# Designing a Nanobody Against an Acyl Carrier Protein

The target was a protein from *Paraburkholderia caballeronis*, annotated as acyl carrier protein/NADH dehydrogenase (ubiquinone) 1 alpha/beta subcomplex 1. The binder was a 118-residue nanobody.

Target sequence: MDAQSQPAPPLPQTVFDIVAMVLRCDAASLSSTTHLFNDLHVDSLNALEILIELEDAFAIEIGTDDAKKMQTLADVVALVTRMRAQPAQ

Starting nanobody: QVQLQESGGGLVQPGGSLRLSCIASGRTSSINVVGWFRQVPGKERTFVSGIRLSDDRTYYVNSVKGRFTISRDRAKNTVYLQMNSLKPEDTAVYYCAALDPGGHFSYWGQGTQVTVSS

A model of the two together, with the target as the first chain:
């Protein structure tokens, strides 16, 4: 995240922005209940792309078992929040 | 523009080894993640392994963990996939791909055939 004159977006908004960037959709259309697979139709390639961007943005590592638990955007926010409490290197 | 070129494919018996190479050229400074994908005729390309060049974070699909190793040579702008203990189900065309700054795998090589057959 850049240290600019503006504060960084809250963690949930940053997650939504990343997902919207990868899926080329409007972040304003996303909510905590939006389902990655049922609502946004994420395929395996998009899922990998999102995972990589989340790891970069938050300096975390998301394992295969944790990735399987990411169903809704709320799930993603919760996972990132938990992983940031114990950041990878 | 980034260009990717794979090499190292071939015919090998089960249990054998091959090393694939992916050489990147062009505007490579914008590339931070390189991955290997594979495709069996009639099916979609599937992820195999990847590496983040900034910190050497590696990614593997479960079916290749312990058998395949991804690495890179920074000086040669080359990423390698060492494939050991090869099985017939590893038979596929292997593609090198790179993640663009927008978060998409948008740069792809032409592919190299790997055939594992007794």
């Amino acid at each position: 995240m850049d240290a600019q004159s503006q504060p960084a977006p809250p963690l949930p908004q940053t997650v939504f922005d990343i997902v919207a960037m990868v899926l080329r959709c409007d972040a304003a259309s996303l909510s905590s209940t939006t389902h990655l697979f049922n609502d946004l139709h994420v395929d395996s390639l998009n899922a990998l792309e999102i995972l990589i961007e989340l790891e970069d943005a938050f300096a975390i590592e998301i394992g295969t078992d944790d990735a399987k638990k990411m169903q809704t955007l709320a799930d993603v926010v919760a996972l990132v929040t938990r992983m940031r409490a114990q950041p990878a290197q | 523009q980034v260009q990717l070129q794979e090499s190292g494919g071939g015919l090998v018996q089960p249990g054998g080894s091959l090393r694939l190479s992916c050489i990147a050229s062009g505007r490579t400074s914008s590339i931070n993640v390189v991955g290997w994908f594979r495709q069996v005729p009639g099916k979609e390309r599937t992820f195999v392994s990847g590496i983040r060049l900034s910190d050497d974070r590696t990614y593997y699909v479960n079916s290749v963990k312990g058998r395949f190793t991804i690495s890179r040579d920074r000086a040669k702008n080359t990423v390698y996939l060492q494939m050991n203990s090869l099985k017939p189900e590893d038979t596929a065309v292997y593609y090198c791909a790179a993640l663009d700054p927008g978060g998409h795998f948008s740069y792809w090589g032409q592919g190299t055939q790997v055939t594992v057959s007794s």

The target's site was mostly helical. It combined a hydrophobic patch (Leu45, Leu48, Leu51 and Ile52) with acidic residues (Glu49, Glu53, Glu55, Asp56 and, in a loop, Glu61), and also included Val22 and Arg24. Numbering runs sequentially along each chain, without an antibody scheme.

All structures and outcomes here are model predictions, and experiments might show something different. Each round made one or more swaps in the baseline, the best design up to that point, and was judged against it.

## Round 1: L99K, G103S and H104N

In the binder's CDR3, Leu99 rested against target Ile52, and Gly103 grazed Val22, Glu49 and Glu53. His104 lay against target Val22 and Arg24, hydrogen-bonding to the former's backbone and to the latter.

The triple variant gained predicted affinity and became the baseline. Lys99 formed a salt bridge with target Glu53, while Ser103 made only light contact. Asn104 kept the histidine's hydrogen bonds and added one to Glu49, and binder Phe47 gained a backbone hydrogen bond to target Ser44. Better pairing with the acidic helix was a likely reason, though no swap could be credited individually.

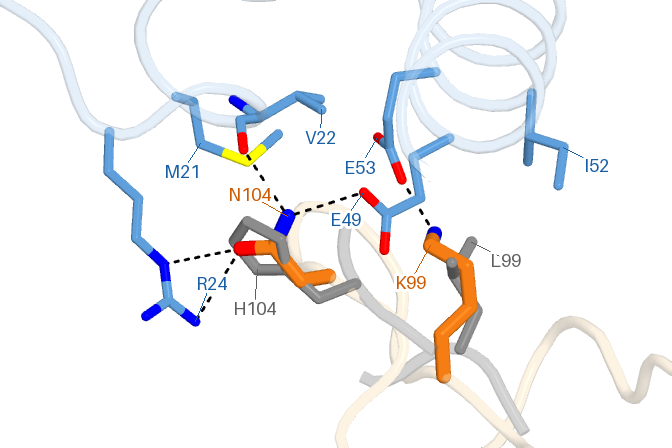
H104N and L99K near target Val22, Arg24, Glu49, Ile52 and Glu53, with old side chains in gray, new ones in orange and target residues in blue. Throughout, dashed lines are the polar contacts of just the one model drawn; the description keeps to bonds found in a majority of the models.

## Round 2: G102S

Gly102, in CDR3, hydrogen-bonded through its backbone to target Glu53.

The model said G102S left the interface about as strong, so the baseline stood. Ser102 made the same bond, which presumably depended little on the side chain.

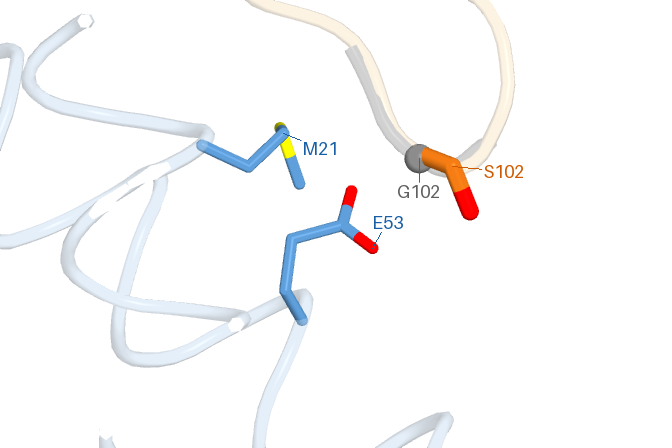
G102S beside target Met21 and Glu53.

## Round 3: D100L

Asp100, also in CDR3, only brushed target Glu53.

With D100L, binding would probably be improved, and the swap was carried forward. Leu100 was just as peripheral, but neighboring Lys99 now nestled against target Glu49, Ile52 and Glu53. Removing a negative charge near an acidic surface may have eased repulsion and let the loop settle.

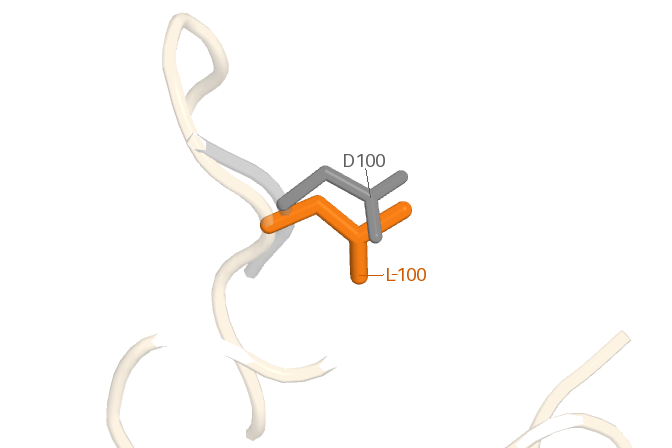
D100L, with no target residue near enough to be drawn.

## Round 4: P101R

Pro101 of CDR3 made glancing contact with target Glu53.

P101R left predicted affinity essentially as it was and was not kept. Arg101 formed a salt bridge with target Asp56, and binder Asn32 gained a hydrogen bond to the same residue. However, binder Phe47 lost its hold on target Ser44, so gains and losses may have cancelled.

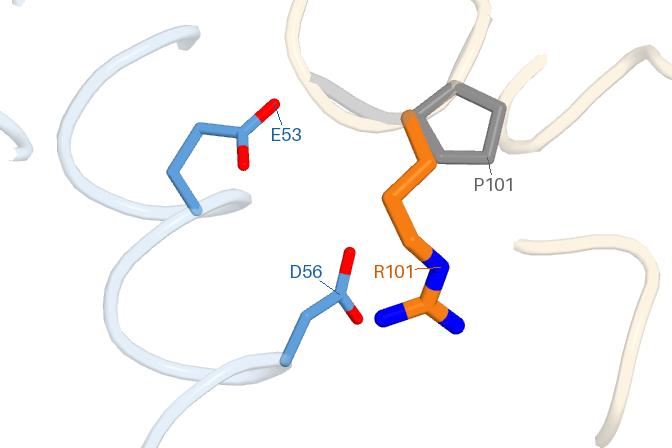
P101R with target Glu53 and Asp56.

## Round 5: R52I

The binder's Arg52, in CDR2, formed salt bridges with target Glu55 and Asp56.

Upon R52I, the complex was predicted to form far less readily. The new isoleucine leaned on target Leu48 and Ile52, while binder Tyr59 lost contact with that Ile52 and Phe47 with Ser44. Extra hydrophobic contact apparently could not replace the charge pairing.

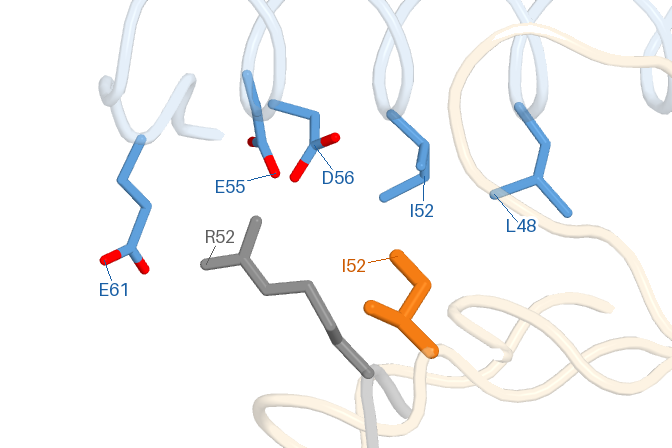
R52I among target Leu48, Ile52, Glu55, Asp56 and Glu61.

## Round 6: N32R, L100R and F105Y

Asn32 of CDR1 skimmed target Ile52 and Asp56, and Leu100 skimmed Glu53. Phe105 of CDR3 sat against target Leu45, Leu48, Glu49 and Ile52, with a backbone hydrogen bond to Glu49.

This variant lost a great deal of predicted affinity. It could not be placed reliably on the target, leaving no contacts to interpret. Adding positive charge near an acidic site was evidently no guarantee, though the round could not separate the swaps.

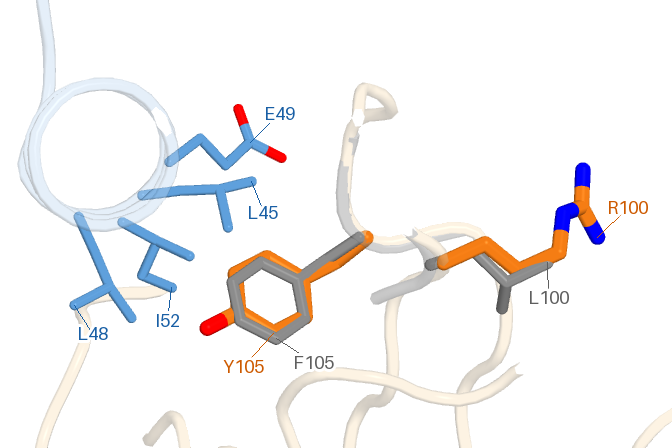
F105Y and L100R laid onto the earlier design's pose, with target Leu45, Leu48, Glu49 and Ile52.

## Round 7: K99L, S103A and F105N

Within CDR3, Lys99 bridged to target Glu53, Ser103 grazed Met21 and Glu53, and Phe105 covered the hydrophobic patch.

The model said these swaps greatly weakened the interface. The binder shifted: Leu99 met target Leu45 and Glu49, Ala103 lay loosely by Leu23 and Arg24, and Asn105 found no lasting partner. Losing both a salt bridge and an aromatic ring probably left the loop poorly anchored.

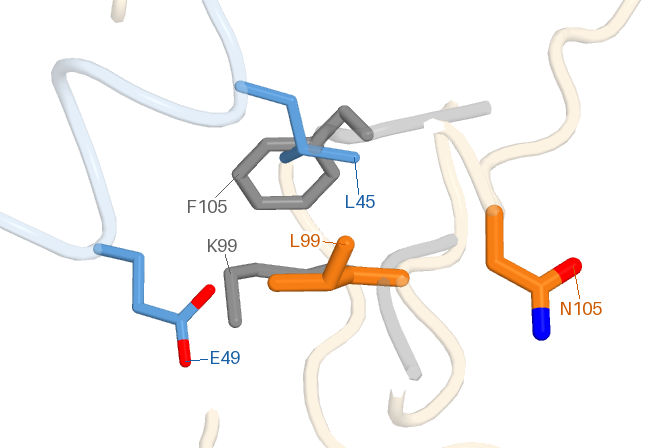
K99L and F105N near target Leu45 and Glu49, with the old binder laid onto the new pose.

## Round 8: V33M

Val33, in CDR1, rested on target Ile52.

If V33M were made, binding would probably be severely compromised. Met33 reached target Leu48 as well as Ile52, but binder Tyr59 lost Leu48, Phe105 lost Ile52, and Phe47 no longer lay against Ser44. The longer side chain seemed to crowd its aromatic neighbors out of their contacts.

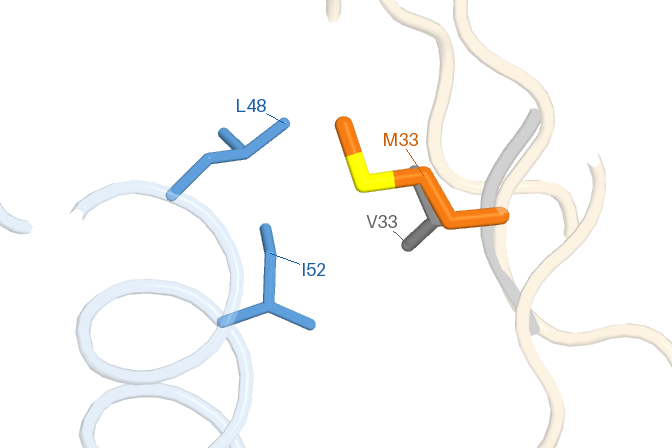
V33M against target Leu48 and Ile52.

## Round 9: R57T, Y59F and G102R

In CDR2, Arg57 lay along target Glu55 and Glu61, with a salt bridge to Glu55 and a hydrogen bond to the Ile62 backbone. Tyr59 contacted target Leu48, Leu51, Ile52 and Glu55, hydrogen-bonding to the last. Gly102 had its backbone bond to Glu53.

Together, the swaps sharply weakened predicted affinity. Arg102 kept the backbone bond, but Thr57 merely grazed target Glu61, and Phe59 only Glu55. Removing both a charge and a hydroxyl that engaged Glu55 plausibly loosened CDR2, although the blame could not be divided.

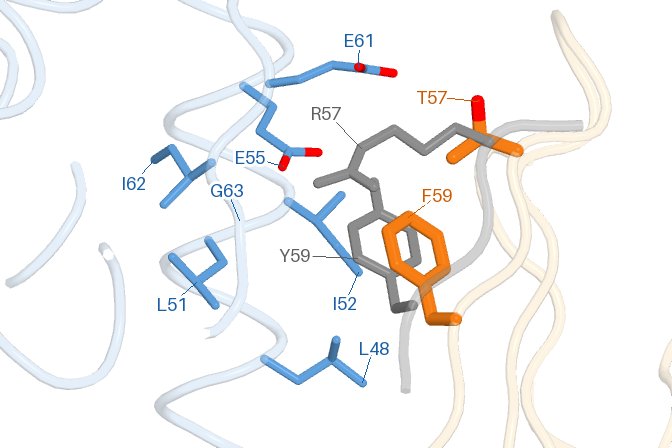
Y59F and R57T with target Leu48, Leu51, Ile52, Glu55, Glu61 and Ile62.

## Round 10: N32Y, R52L and R57K

Binder Asn32 lay at the fringe near target Ile52 and Asp56. Binder Arg52 and Arg57 both paired with target Glu55, also reaching Asp56 and the Ile62 backbone, respectively.

After these swaps, the modelled complex formed far less readily. Tyr32 met target Glu53 and hydrogen-bonded to Asp56. Lys57 kept the Glu55 salt bridge but bonded to the backbone of Ile60 instead. Leu52 touched Asp56 without pairing with its charge, and binder Phe47 lost target Ser44. The missing Arg52 was a reasonable suspect, given round 5.

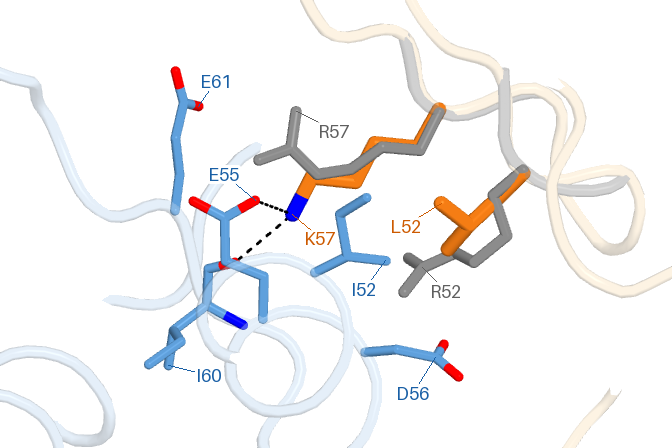
R57K and R52L near target Glu55, Asp56, Ile60 and Glu61, with the old binder laid onto the new pose.

## Round 11: R57L, G102L and F105Y

Binder Arg57 engaged target Glu55, Glu61 and Ile62, Gly102 bonded to Glu53, and Phe105 lay on the hydrophobic patch.

The variant suffered a large loss of predicted affinity. No trustworthy binding arrangement emerged, so contacts could not explain the result. It shared F105Y with round 6, but also removed a charged contact in CDR2.

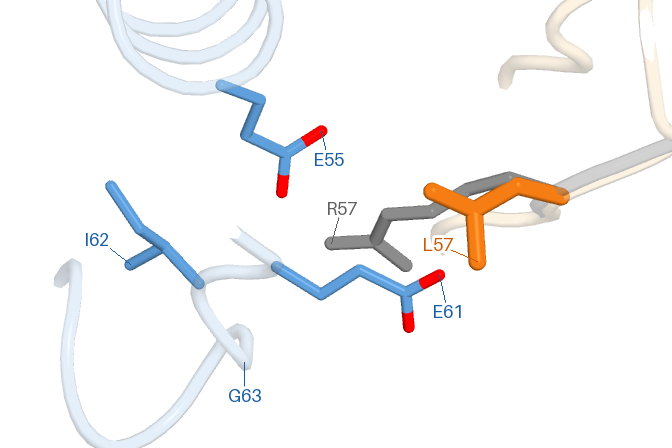
R57L laid onto the earlier design's pose, with target Glu55, Glu61, Ile62 and Gly63.

## Round 12: F105L

The ring of binder Phe105 fitted among target Leu45, Leu48, Glu49 and Ile52.

The model said F105L weakened the interface drastically. The binder adopted another pose, in which Leu105 had no consistent contact with the target. Hydrophobicity alone seemed insufficient, and the ring's size and flat shape probably mattered.

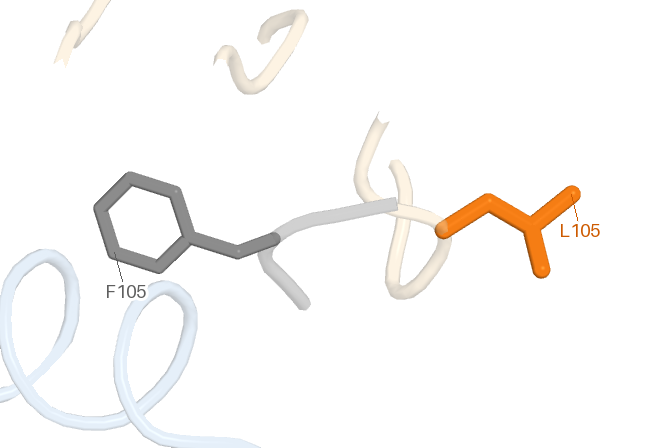
F105L with the old binder laid onto the new pose and no target residue near enough to be drawn.

## Round 13: Y59N

Binder Tyr59 spanned target Leu48, Leu51 and Ile52 and hydrogen-bonded to Glu55.

With Y59N, binding would probably be badly compromised. Asn59 only brushed target Thr64, and binder Phe47 stopped leaning on Ser44. Asparagine can form hydrogen bonds, but was likely too short and polar to serve both the patch and its acidic edge.

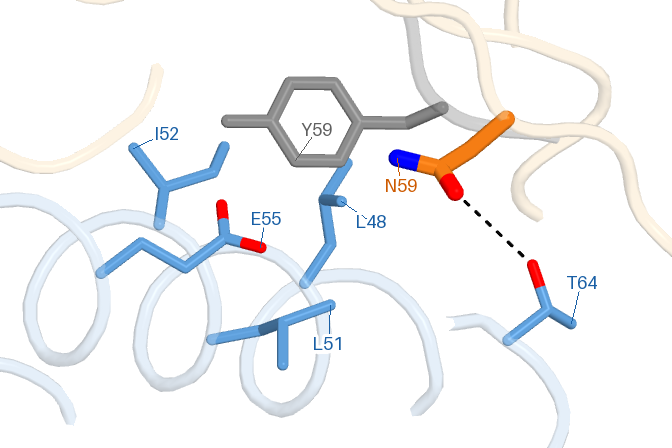
Y59N with target Leu48, Leu51, Ile52, Glu55 and Thr64.

## Round 14: F105Y

Binder Phe105, seated against target Leu45, Leu48, Glu49 and Ile52, was this time swapped for tyrosine alone.

F105Y greatly weakened predicted affinity, and the model found no dependable placement. The added hydroxyl may have lacked room or a partner in this largely nonpolar spot. This swap could by itself have accounted for rounds 6 and 11, which therefore said little about their other swaps.

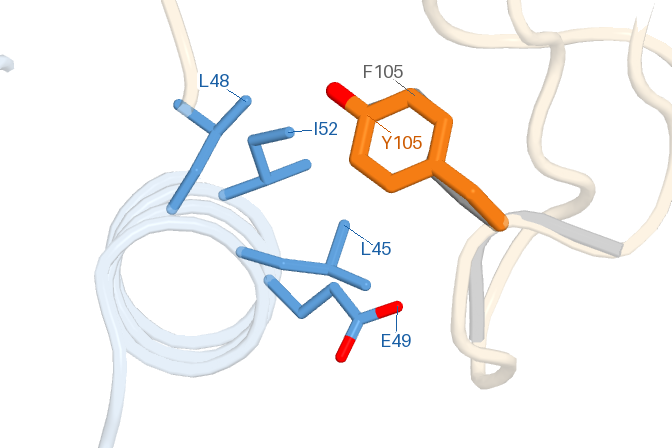
F105Y laid onto the earlier design's pose, with target Leu45, Leu48, Glu49 and Ile52.

## Round 15: R57G

Binder Arg57 stretched along target Glu55 and Glu61 to the backbone of Ile62.

Upon R57G, the complex was expected to form much less readily. Gly57 made no lasting contact, and binder Arg52 lost its salt bridge to target Asp56. Arg57 thus appeared both to grip the target and to help position its neighbor.

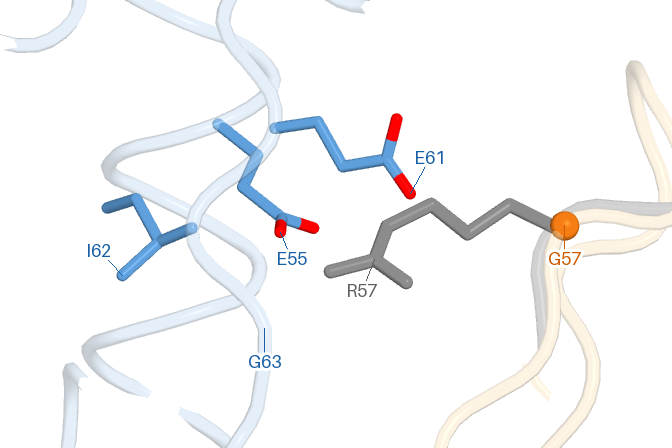
R57G near target Glu55, Glu61, Ile62 and Gly63.

## Round 16: R52N

Binder Arg52 paired with target Glu55 and Asp56.

The R52N variant lost predicted affinity, though less severely than R52I. Asn52 scarcely reached target Asp56, and binder Arg57 lost its bond to the Ile62 backbone. A polar residue may have suited these surroundings better than a hydrophobic one, but it lacked arginine's reach and charge.

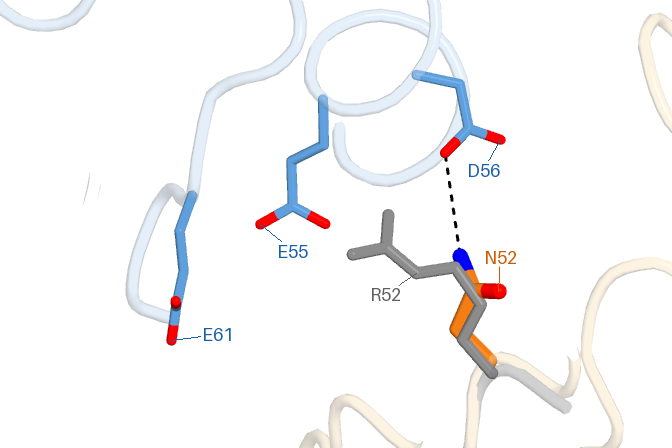
R52N with target Glu55, Asp56 and Glu61.

## Round 17: G102S and S106N

In CDR3, Gly102 bonded through its backbone to target Glu53, while Ser106 had no regular contact with the target.

The model said the pair strengthened the interface, and it became the baseline. Ser102 kept the backbone bond, Asn106 lightly touched target Arg24, and binder Ser103 gained a backbone bond to Glu53. A subtle adjustment of the loop may have helped. G102S had been neutral in round 2, but on an earlier baseline, so the gain could not be assigned to S106N alone.

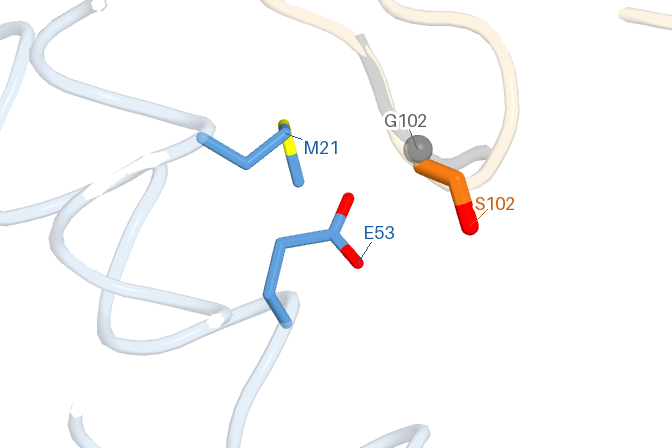
G102S alongside target Met21 and Glu53.

## Round 18: R52Q, L100V and S102T

Binder Arg52 bridged to target Glu55 and Asp56, Leu100 grazed Glu53, and Ser102 bonded to Glu53 through its backbone.

If these swaps were made, binding would probably be heavily compromised. Val100 and Thr102 behaved like their predecessors, but Gln52 offered only a hydrogen bond to target Asp56. Binder Arg57 also lost the Ile62 backbone, and Lys99 lost Glu49. The missing salt bridges were a likely cause, though the CDR3 swaps may have contributed.

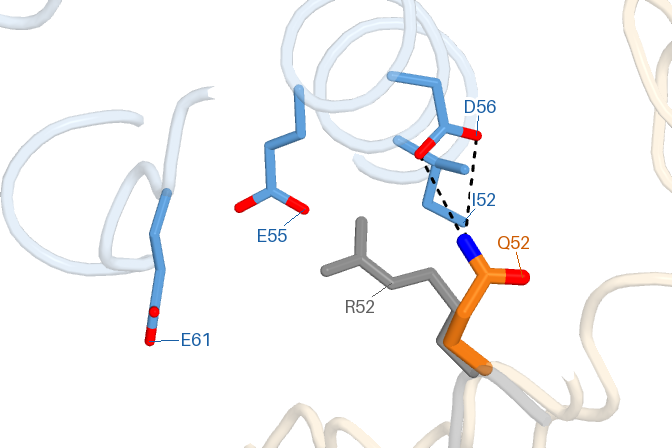
R52Q among target Ile52, Glu55, Asp56 and Glu61.

## The final design

The best design came from round 17 and carried L99K, D100L, G102S, G103S, H104N and S106N, all in CDR3. It was predicted to bind far better than the starting nanobody, with a confidently modelled interface.

Final nanobody: QVQLQESGGGLVQPGGSLRLSCIASGRTSSINVVGWFRQVPGKERTFVSGIRLSDDRTYYVNSVKGRFTISRDRAKNTVYLQMNSLKPEDTAVYYCAAKLPSSNFNYWGQGTQVTVSS

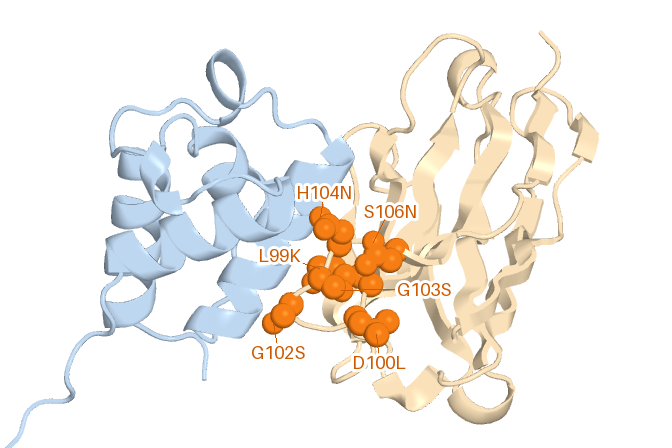
The whole final complex, with the target in pale blue, the binder in pale orange and side chains that differ from the start as orange spheres.

## What this target wants from a binder

Over the hydrophobic patch, the predictions favored a precise fit: phenylalanine at binder position 105, tyrosine at 59 to reach target Glu55 as well, and a compact valine at 33. Framework residues Phe37, Phe47 and Trp108 also covered the patch but were never varied.

Along the acidic edge, they favored long, positively charged side chains: the binder's Arg52 and Arg57 facing target Glu55 and Asp56, and Lys99 facing Glu53. Leucine was preferred to aspartate at binder position 100. Small polar residues at 102 to 104 and at 106 accompanied the gains, although their individual contributions remained uncertain.

The predictions argued against replacing either CDR2 arginine with an uncharged residue, shrinking Tyr59, lengthening Val33, or exchanging Phe105 even for tyrosine or leucine. New contacts were not favored when they came at the expense of established ones.